# Side-chain requirements of a minibinder against a SnoaL-like protein

A tryptophan carried on a helix was the most distinctive residue of the binding site, which was otherwise built from strands and loops and was rich in acidic side chains. The site belonged to a SnoaL-like domain-containing protein from Actinomycetes, the target of a helical minibinder of 94 residues. None of the binders was made or assayed, and all structures and binding effects were computed.

Target sequence: MEITEAEVVDAAAKMVEAFSNSRTDDYFACFAEDATFLFHPEDRRLESRSAYRALWETWIEGGWKVTDCKSTNRRIQLHGPIALLTHDVETHTEENGTRETSFERETIVFAKNPDGSVSCLHEHLSVDPSLAK

Starting binder sequence: GALRALREVFRRYLRARRTREGVARALSAEPVRAAYRRILRYRPARRGLPPPDARLVRLLARFAFARNSAQRAAIRRQIVRHFDRNEDYFRRNS

Modelled complex:
């Protein structure tokens, strides 16, 4: 069962849209339960979707939200049921009236499940070395 | 602000591929030190802040590029613990 480029594009678009609008349920529906995450501000790998969701909900409860996310420079590699997507991410956030913009690079690993659905298995997020603004 | 100054040090590092020693020297300059003391609300020992080591540089980079105040607060606590561990170092090396 092979993943197609169209399926990767669709899965990434859904994830970015949900993230862009802080739609927690839709965003976390994009991940496998056992997905793992390497985020540069966190000193430890997150070992599950529920571990990431717990942090995310703490941030939301504290008044933080994502207000926009721009995905550019997308590259996709297909390897049977697995795909790697890399992209540049410009994220706009608001926290209790304070607005911030961040520039990052991200690798997303997608898998096509036996039932034909697509889910994210892993995210690796790093600071964008270009940072040229 | 103080956060902007810190971010600019690390942006220069990332663009120029400068060494960690070069970033540590930049963070030791008094205007930058005053900026990160303000951000971190760290009360320095009587002899001032310890010299930046590799662990401090990494913690400051994580702090500068953290995405929210909860992440910054957690990293700040790690930085404060790092300074506390190094107060005896300053006493012995001054």
């Amino acid at each position: 069962m092979e993943i197609t480029e169209a399926e990767v594009v669709d899965a990434a678009a859904k994830m970015v849209e949900a993230f862009s609008n802080s739609r927690t349920d839709d965003y976390f529906a994009c991940f496998a339960e056992d997905a793992t995450f390497l985020f540069h501000p966190e000193d430890r790998r997150l070992e599950s979707r529920s571990a990431y969701r717990a942090l995310w909900e703490t941030w939301i409860e504290g008044g933080w939200k994502v207000t926009d996310c721009k995905s550019t420079n997308r590259r996709i590699q297909l390897h049977g049921p697995i795909a790697l997507l890399t992209h540049d991410v410009e994220t706009h956030t608001e926290e209790n009236g304070t607005r911030e913009t961040s520039f990052e690079r991200e690798t997303i690993v997608f898998a096509k499940n036996p039932d034909g659905s697509v889910s994210c298995l892993h995210e690796h997020l790093s600071v964008d070395p270009s940072l040229a603004k | 602000g103080a956060l902007r100054a810190l971010r600019e040090v690390f942006r220069r590092y990332l663009r120029a591929r400068r060494t960690r020693e070069g970033v540590a020297r930049a963070l030791s300059a008094e205007p930058v030190r005053a900026a990160y003391r303000r951000i971190l609300r760290y009360r320095p020992a009587r002899r001032g802040l310890p010299p930046p080591d590799a662990r401090l540089v990494r913690l400051l980079a994580r702090f500068a590029f953290a995405r929210n105040s909860a992440q910054r607060a957690a990293i700040r606590r790690q930085i404060v613990r790092h300074f506390d561990r190094n107060e005896d170092y300053f006493r012995r090396n001054s």

Each variant was built on the incumbent, the best design up to that point. All mutations were in the binder, and residues of the target are marked as such.

## The loop between helices 4 and 5 and its surroundings

The first variant was R67->V/N68->M/A70->L/Q78->K. R67 had formed a salt bridge with target E104 and hydrogen bonds to target T91 and, through its backbone, target W64. N68 had rested against target W59 and W64, A70 had grazed target W59 and E95, and Q78 had hydrogen-bonded to target D43. According to the structural model, these mutations greatly decreased binding. No reliable pose emerged, perhaps because valine could neither reach as far as arginine nor replace its polar bonds, although no single mutation could be blamed.

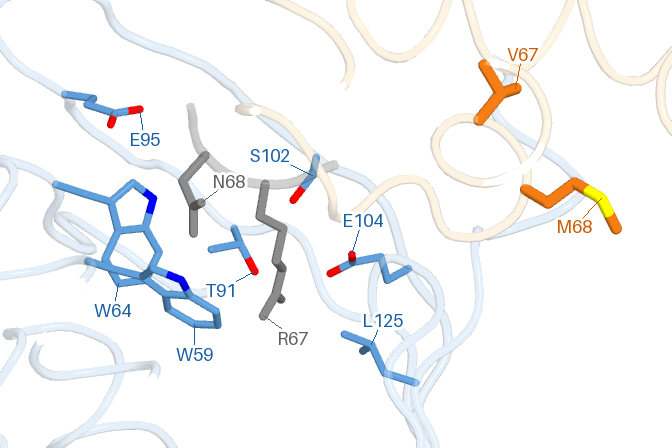
R67->V/N68->M laid onto the earlier pose near target W59, W64 and E104, with old side chains gray, new ones orange and target residues blue. In every panel, a dashed line is a polar contact in that particular model; a bond that most other predictions lack is treated as absent in the text.

In A2->V/L14->R/A45->G/N68->P, neither alanine had kept any steady contact, whereas L14 had lain against target P129 and N68 against the two target tryptophans. In silico, the combination was expected to lower affinity sharply. The binder could no longer be placed with confidence. Proline restricts the backbone and lacks an amide hydrogen, so it may have distorted the loop, though the other mutations could also have contributed.

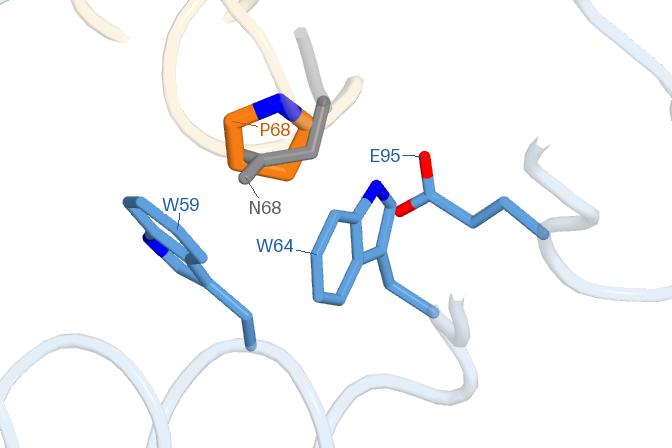
N68->P beside target W59, W64 and E95.

L14->P/F65->L altered two hydrophobic contacts, those of L14 with target P129 and of F65, on helix 4, with target V127. Next to the incumbent, this variant was predicted to bind far worse. Its position on the target was uncertain. Proline may have disrupted helix 1, and leucine may have fitted the surface differently, but the two effects could not be separated.

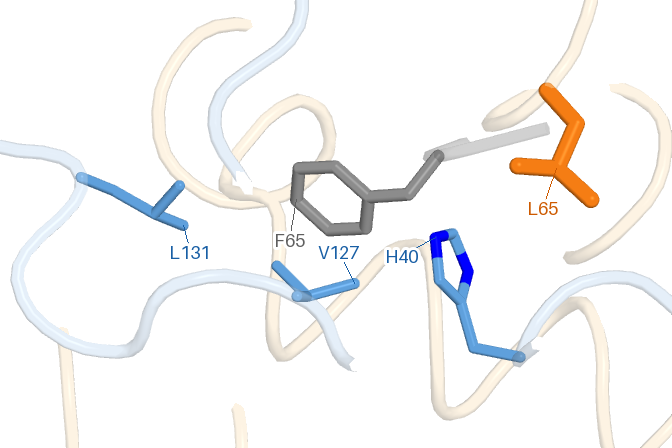
F65->L laid onto the earlier pose, with target H40, V127 and L131.

R67->Q/S69->G/A70->V/R72->A spanned the loop and the start of helix 5. R67 had paired with target E104, S69 had hydrogen-bonded to target E95 through both backbone and side chain, A70 had made only glancing contact, and R72 had paired with target E100. Against the target, this form was predicted to perform far worse than the incumbent. No dependable complex was obtained. Removing two positive charges and a hydroxyl probably left the target's glutamates short of partners.

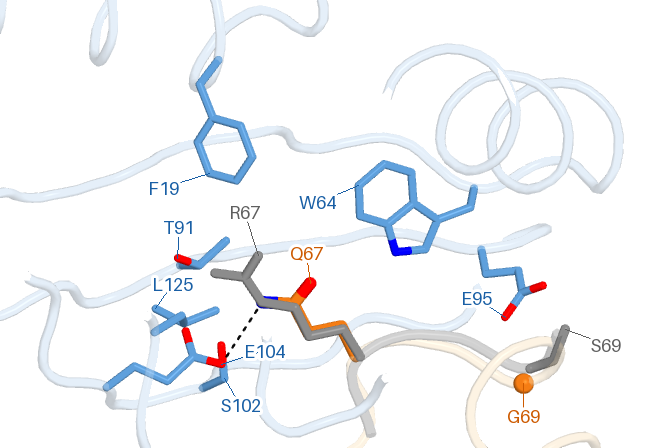
R67->Q/S69->G with target W64, T91, E95 and E104.

The single mutation Q71->F replaced a helix 5 glutamine that had nestled against target P41 and W59 while hydrogen-bonding to target E42. Relative to the incumbent, it made the design a much poorer binder in the model. There was no trustworthy pose to inspect, but here the loss belonged to one position. Although proline and tryptophan often welcome an aromatic neighbour, the ring was probably too bulky, and it could not supply the hydrogen bond.

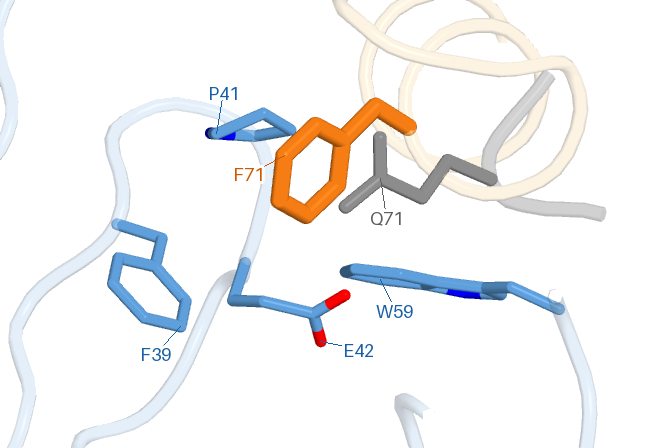
Q71->F among target F39, P41, E42 and W59.

## The edge near the target's C-terminus

P44->R, still made on the starting design, changed a loop proline that had no persistent contact with the target. According to the structural model, it increased binding, and the variant became the incumbent. R44 brushed target A132 and K133, and binder L40 settled against target A132. Meanwhile, binder R7 lost its salt bridge with target E100, and binder L14 its contact with target P129. The arginine's faint contacts hardly explained the gain; releasing the proline's constraint may have let the binder sit differently.

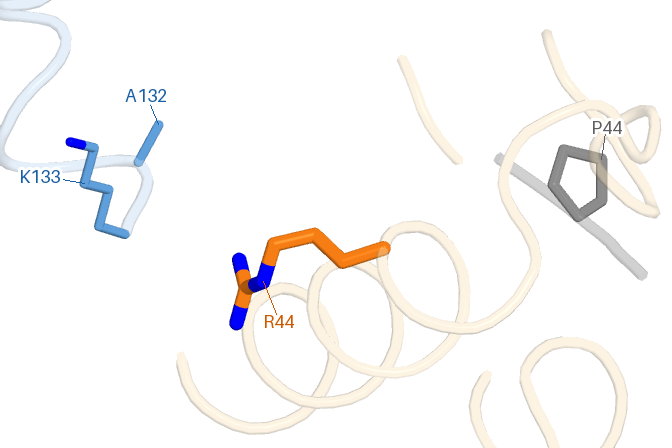
P44->R near target A132 and K133, with the old binder laid onto the new pose.

L40->T/R44->K/R62->Y/R72->Y changed both residues beside target A132, along with two further arginines. R62 had hydrogen-bonded to the backbone of target P41 and leaned on target D43, and R72 had paired with target E100. In silico, these mutations were expected to lower affinity substantially. The pose was unresolved. A plausible cause was the exchange of two flexible, positive side chains for neutral rings beside acidic target residues.

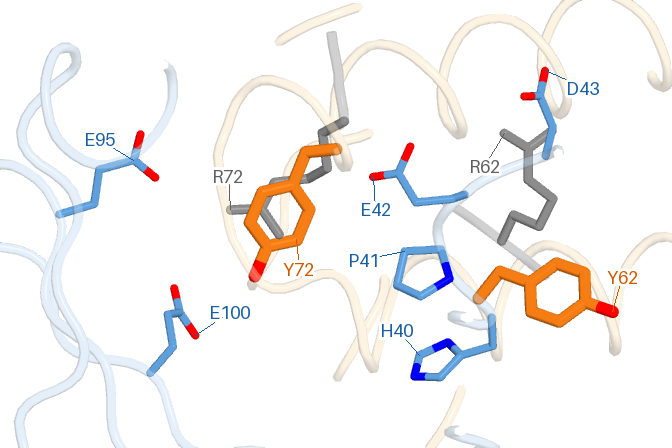
R62->Y/R72->Y with target P41, D43, E95 and E100.

## The aromatic face of the site and the scaffold behind the loop

A66->M lengthened a loop alanine that had only skimmed target P41 and E100. Next to the incumbent, the variant was predicted to bind much worse. No credible pose was found. Since nothing else had changed, the likely inference was that this position had little room, and that a longer side chain pushed the loop away from the target.

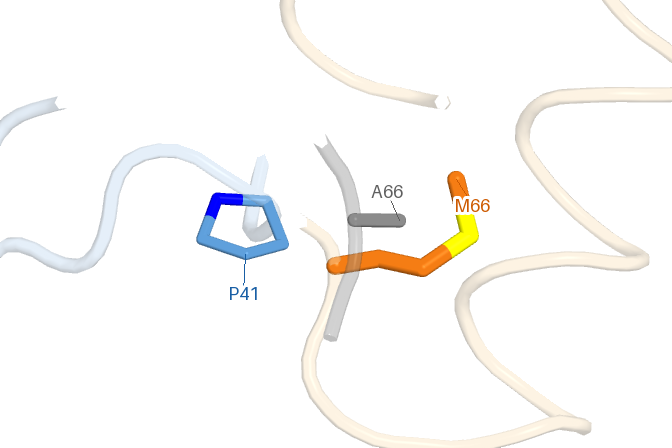
A66->M beside target P41.

R62->H/F65->I/R67->Y/N68->W replaced four interface residues. R62 had engaged target P41 and D43, and F65 had covered target V127 and L131. R67 had reached target W64, T91, E104 and L125, while N68 had met both target tryptophans. Against the target, this form was computed to perform far worse than the incumbent. Its contacts could not be established. Adjacent large rings may have crowded the loop, but the result did not isolate either one.

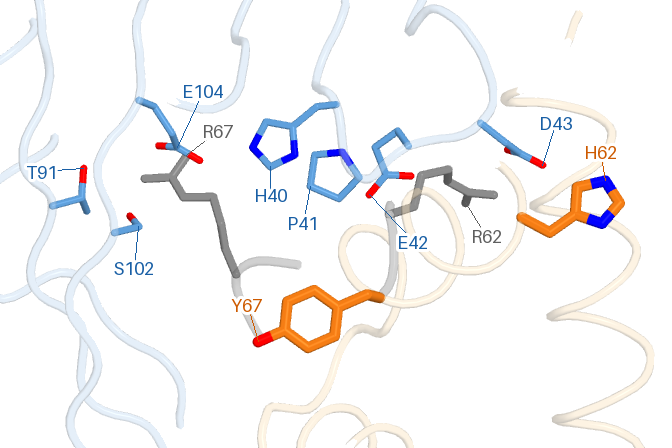
R67->Y/R62->H laid onto the earlier pose, with target H40, P41, D43, T91 and E104.

R20->E/A29->L/F65->N/R67->W combined two positions lacking steady contacts with F65, which had lain on target V127 and L131, and R67, the salt-bridge partner of target E104. Relative to the incumbent, these mutations made the design a better predicted binder, and all four were carried forward.

W67 lay against target F39, H40, P41, W59, E104 and L125, kept the backbone hydrogen bond to target W64, and hydrogen-bonded to target E104. N65 still met target V127, L29 grazed target E100, and E20 made no lasting contact, while binder L40 left target A132. The indole probably suited this site because it could bury a broad surface among aromatic and aliphatic groups while still donating a hydrogen bond. Its contribution, however, was not isolated.

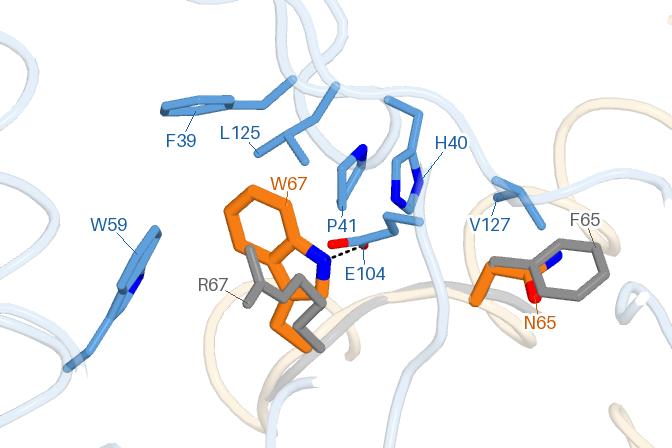
R67->W/F65->N with target F39, H40, P41, W59, E104, L125 and V127.

L14->R/F90->Y changed residues on helices 1 and 5, neither of which was then in steady contact with the target. According to the structural model, the pair increased binding, giving a new incumbent. Neither new side chain engaged the target, although binder R72 switched its salt bridge from target E100 to target E95. The contacts did not clearly explain the gain; extra positive charge may have helped at a distance against an acidic target. L14->R had also appeared in the unfavourable variant containing N68->P, so it was evidently not harmful in every setting.

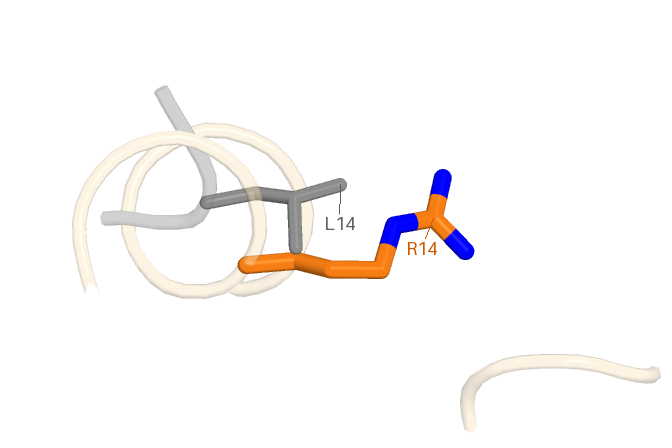
L14->R, with no target residue close enough to be drawn.

## Helices 3 and 5 and the acidic rim

In L29->D/A70->R/R72->E/Q78->I, L29 had lightly touched target E100, and A70 target W59 and E95. R72 had paired with target E95, and Q78 had hydrogen-bonded to target D43. In silico, the set was expected to lower affinity markedly. No reliable arrangement was found. Two new carboxylates near target glutamates suggested repulsion, and isoleucine could not have preserved the glutamine's hydrogen bond.

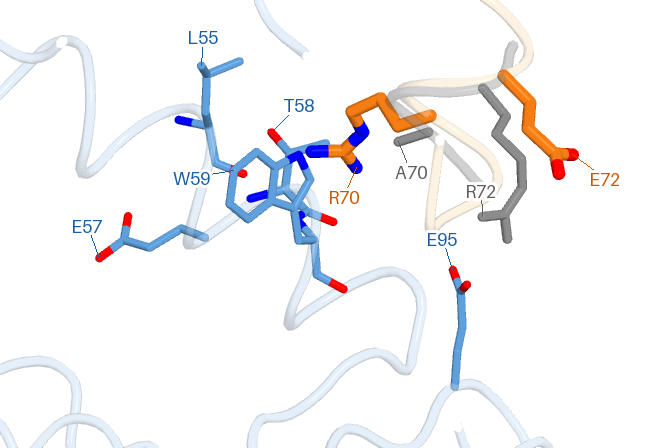
A70->R/R72->E laid onto the earlier pose, with target E57, T58, W59 and E95.

R33->K/Q78->N shortened two polar side chains: R33, on helix 3, had formed a salt bridge with target E100, and Q78 a hydrogen bond with target D43. Next to the incumbent, the variant was predicted to bind about equally well, and it was not retained. K33 and N78 scarcely reached those partners, while binder R72 moved from target E95 back to target E100. That move may have compensated, or the two lost bonds may have been worth little.

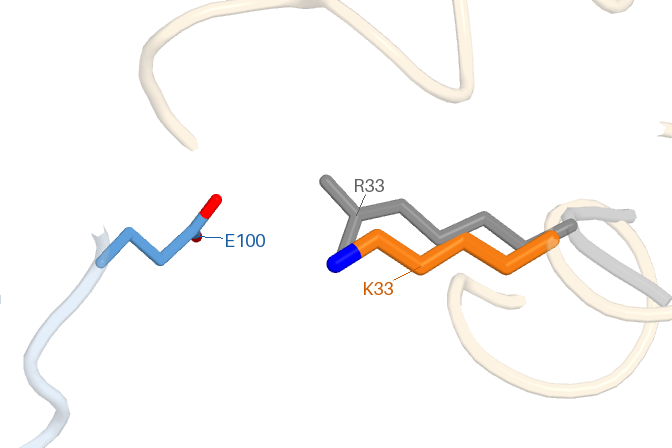
R33->K beside target E100.

P31->R/D88->G altered residues on helices 3 and 5 that had no sustained contact with the target. Against the target, this form was predicted to perform on a par with the incumbent, which stayed in place. The new residues also remained outside the interface. Both mutations made the binder more positive, so overall charge alone seemed insufficient to improve it.

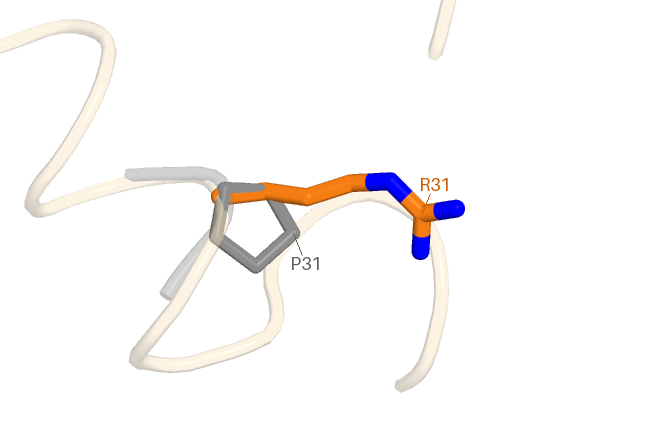
P31->R, with no target residue near enough to appear.

R33->L/Q71->E replaced the arginine paired with target E100 and the glutamine that had contacted target P41, E42 and W59. Relative to the incumbent, it made the design a poorer predicted binder. E71 still rested on target W59 and hydrogen-bonded to it, but placed a negative charge close to target E42. L33 had no stable contact, binder W67 lost its packing against target E104, and binder Q78 lost its bond to target D43. Binder R72 again shifted from target E95 to target E100. Because loss of the R33 salt bridge had been tolerated before, repulsion at position 71 was the likelier cause.

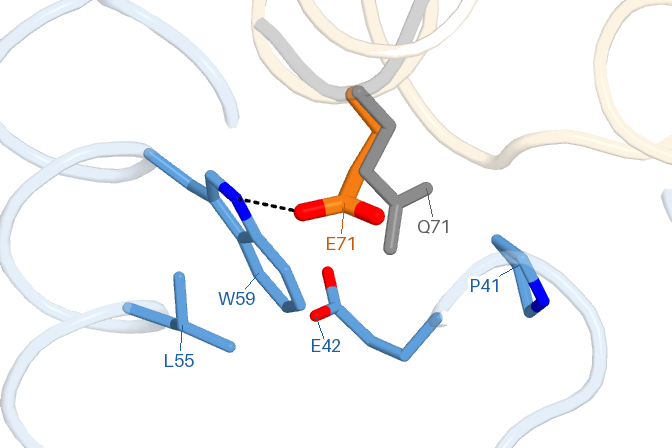
Q71->E with target P41, E42, L55 and W59.

N68->M/R72->I put hydrophobic side chains in place of the asparagine against target W59 and W64 and the arginine paired with target E95. According to the structural model, it greatly decreased binding. The complex could not be modelled with confidence. Isoleucine could pair with neither nearby target glutamate, and methionine may have fitted the loop less well than the compact asparagine; either could have accounted for the result.

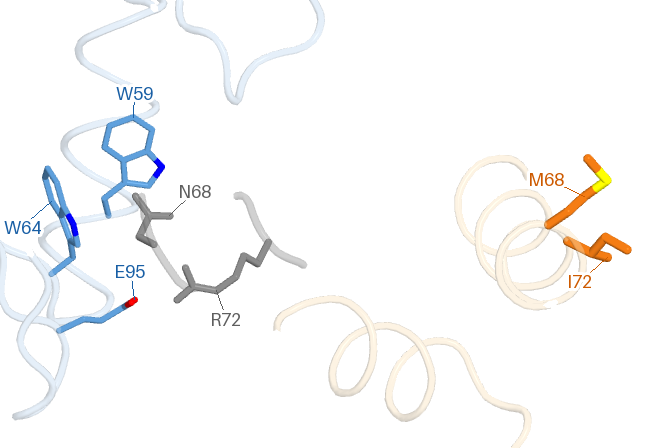
N68->M/R72->I laid onto the earlier pose, with target W59, W64 and E95.

## The interface as a whole

The best design was the incumbent established by L14->R/F90->Y, which carried L14->R/R20->E/A29->L/P44->R/F65->N/R67->W/F90->Y in all. It was predicted to bind far better than the starting design, and its interface was modelled with confidence.

Final binder sequence: GALRALREVFRRYRRARRTEEGVARALSLEPVRAAYRRILRYRRARRGLPPPDARLVRLLARFANAWNSAQRAAIRRQIVRHFDRNEDYYRRNS

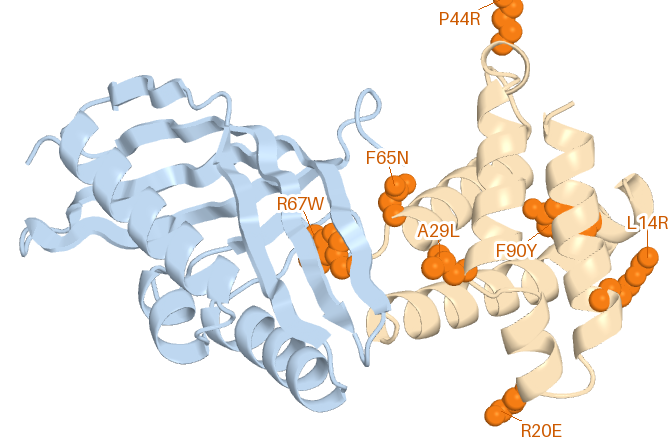
The final complex, with the target pale blue, the binder pale orange and side chains that differ from the start as orange spheres.

The predictions favoured an interface centred on the binder's loop between helices 4 and 5. In the best design, tryptophan at position 67 covered the surface around target F39, W59 and L125, hydrogen-bonding to target H40 and E104 and, through its backbone, to target W64. It was flanked by a small alanine at 66, a compact asparagine at 68 against the target tryptophans, and a serine at 69 bonded to target E95. Position 71 favoured glutamine, a neutral hydrogen-bond donor for target E42, whereas position 65 accepted asparagine against target V127, at least alongside W67.

Around this centre, the favoured designs kept arginine at 62, beside target P41 and D43, and at 72, within reach of target E95 or E100. The evidence for these two positions, as for 68 and 69, came only from combined mutations. Positions 33 and 78 tolerated shorter polar substitutes, and position 44 did better with arginine than with proline. The predictions argued most directly against added bulk at 66 and an aromatic ring at 71. More tentatively, they argued against proline in the central loop or helix 1, loss of the positive charge at 72, and acidic side chains facing the target's glutamates.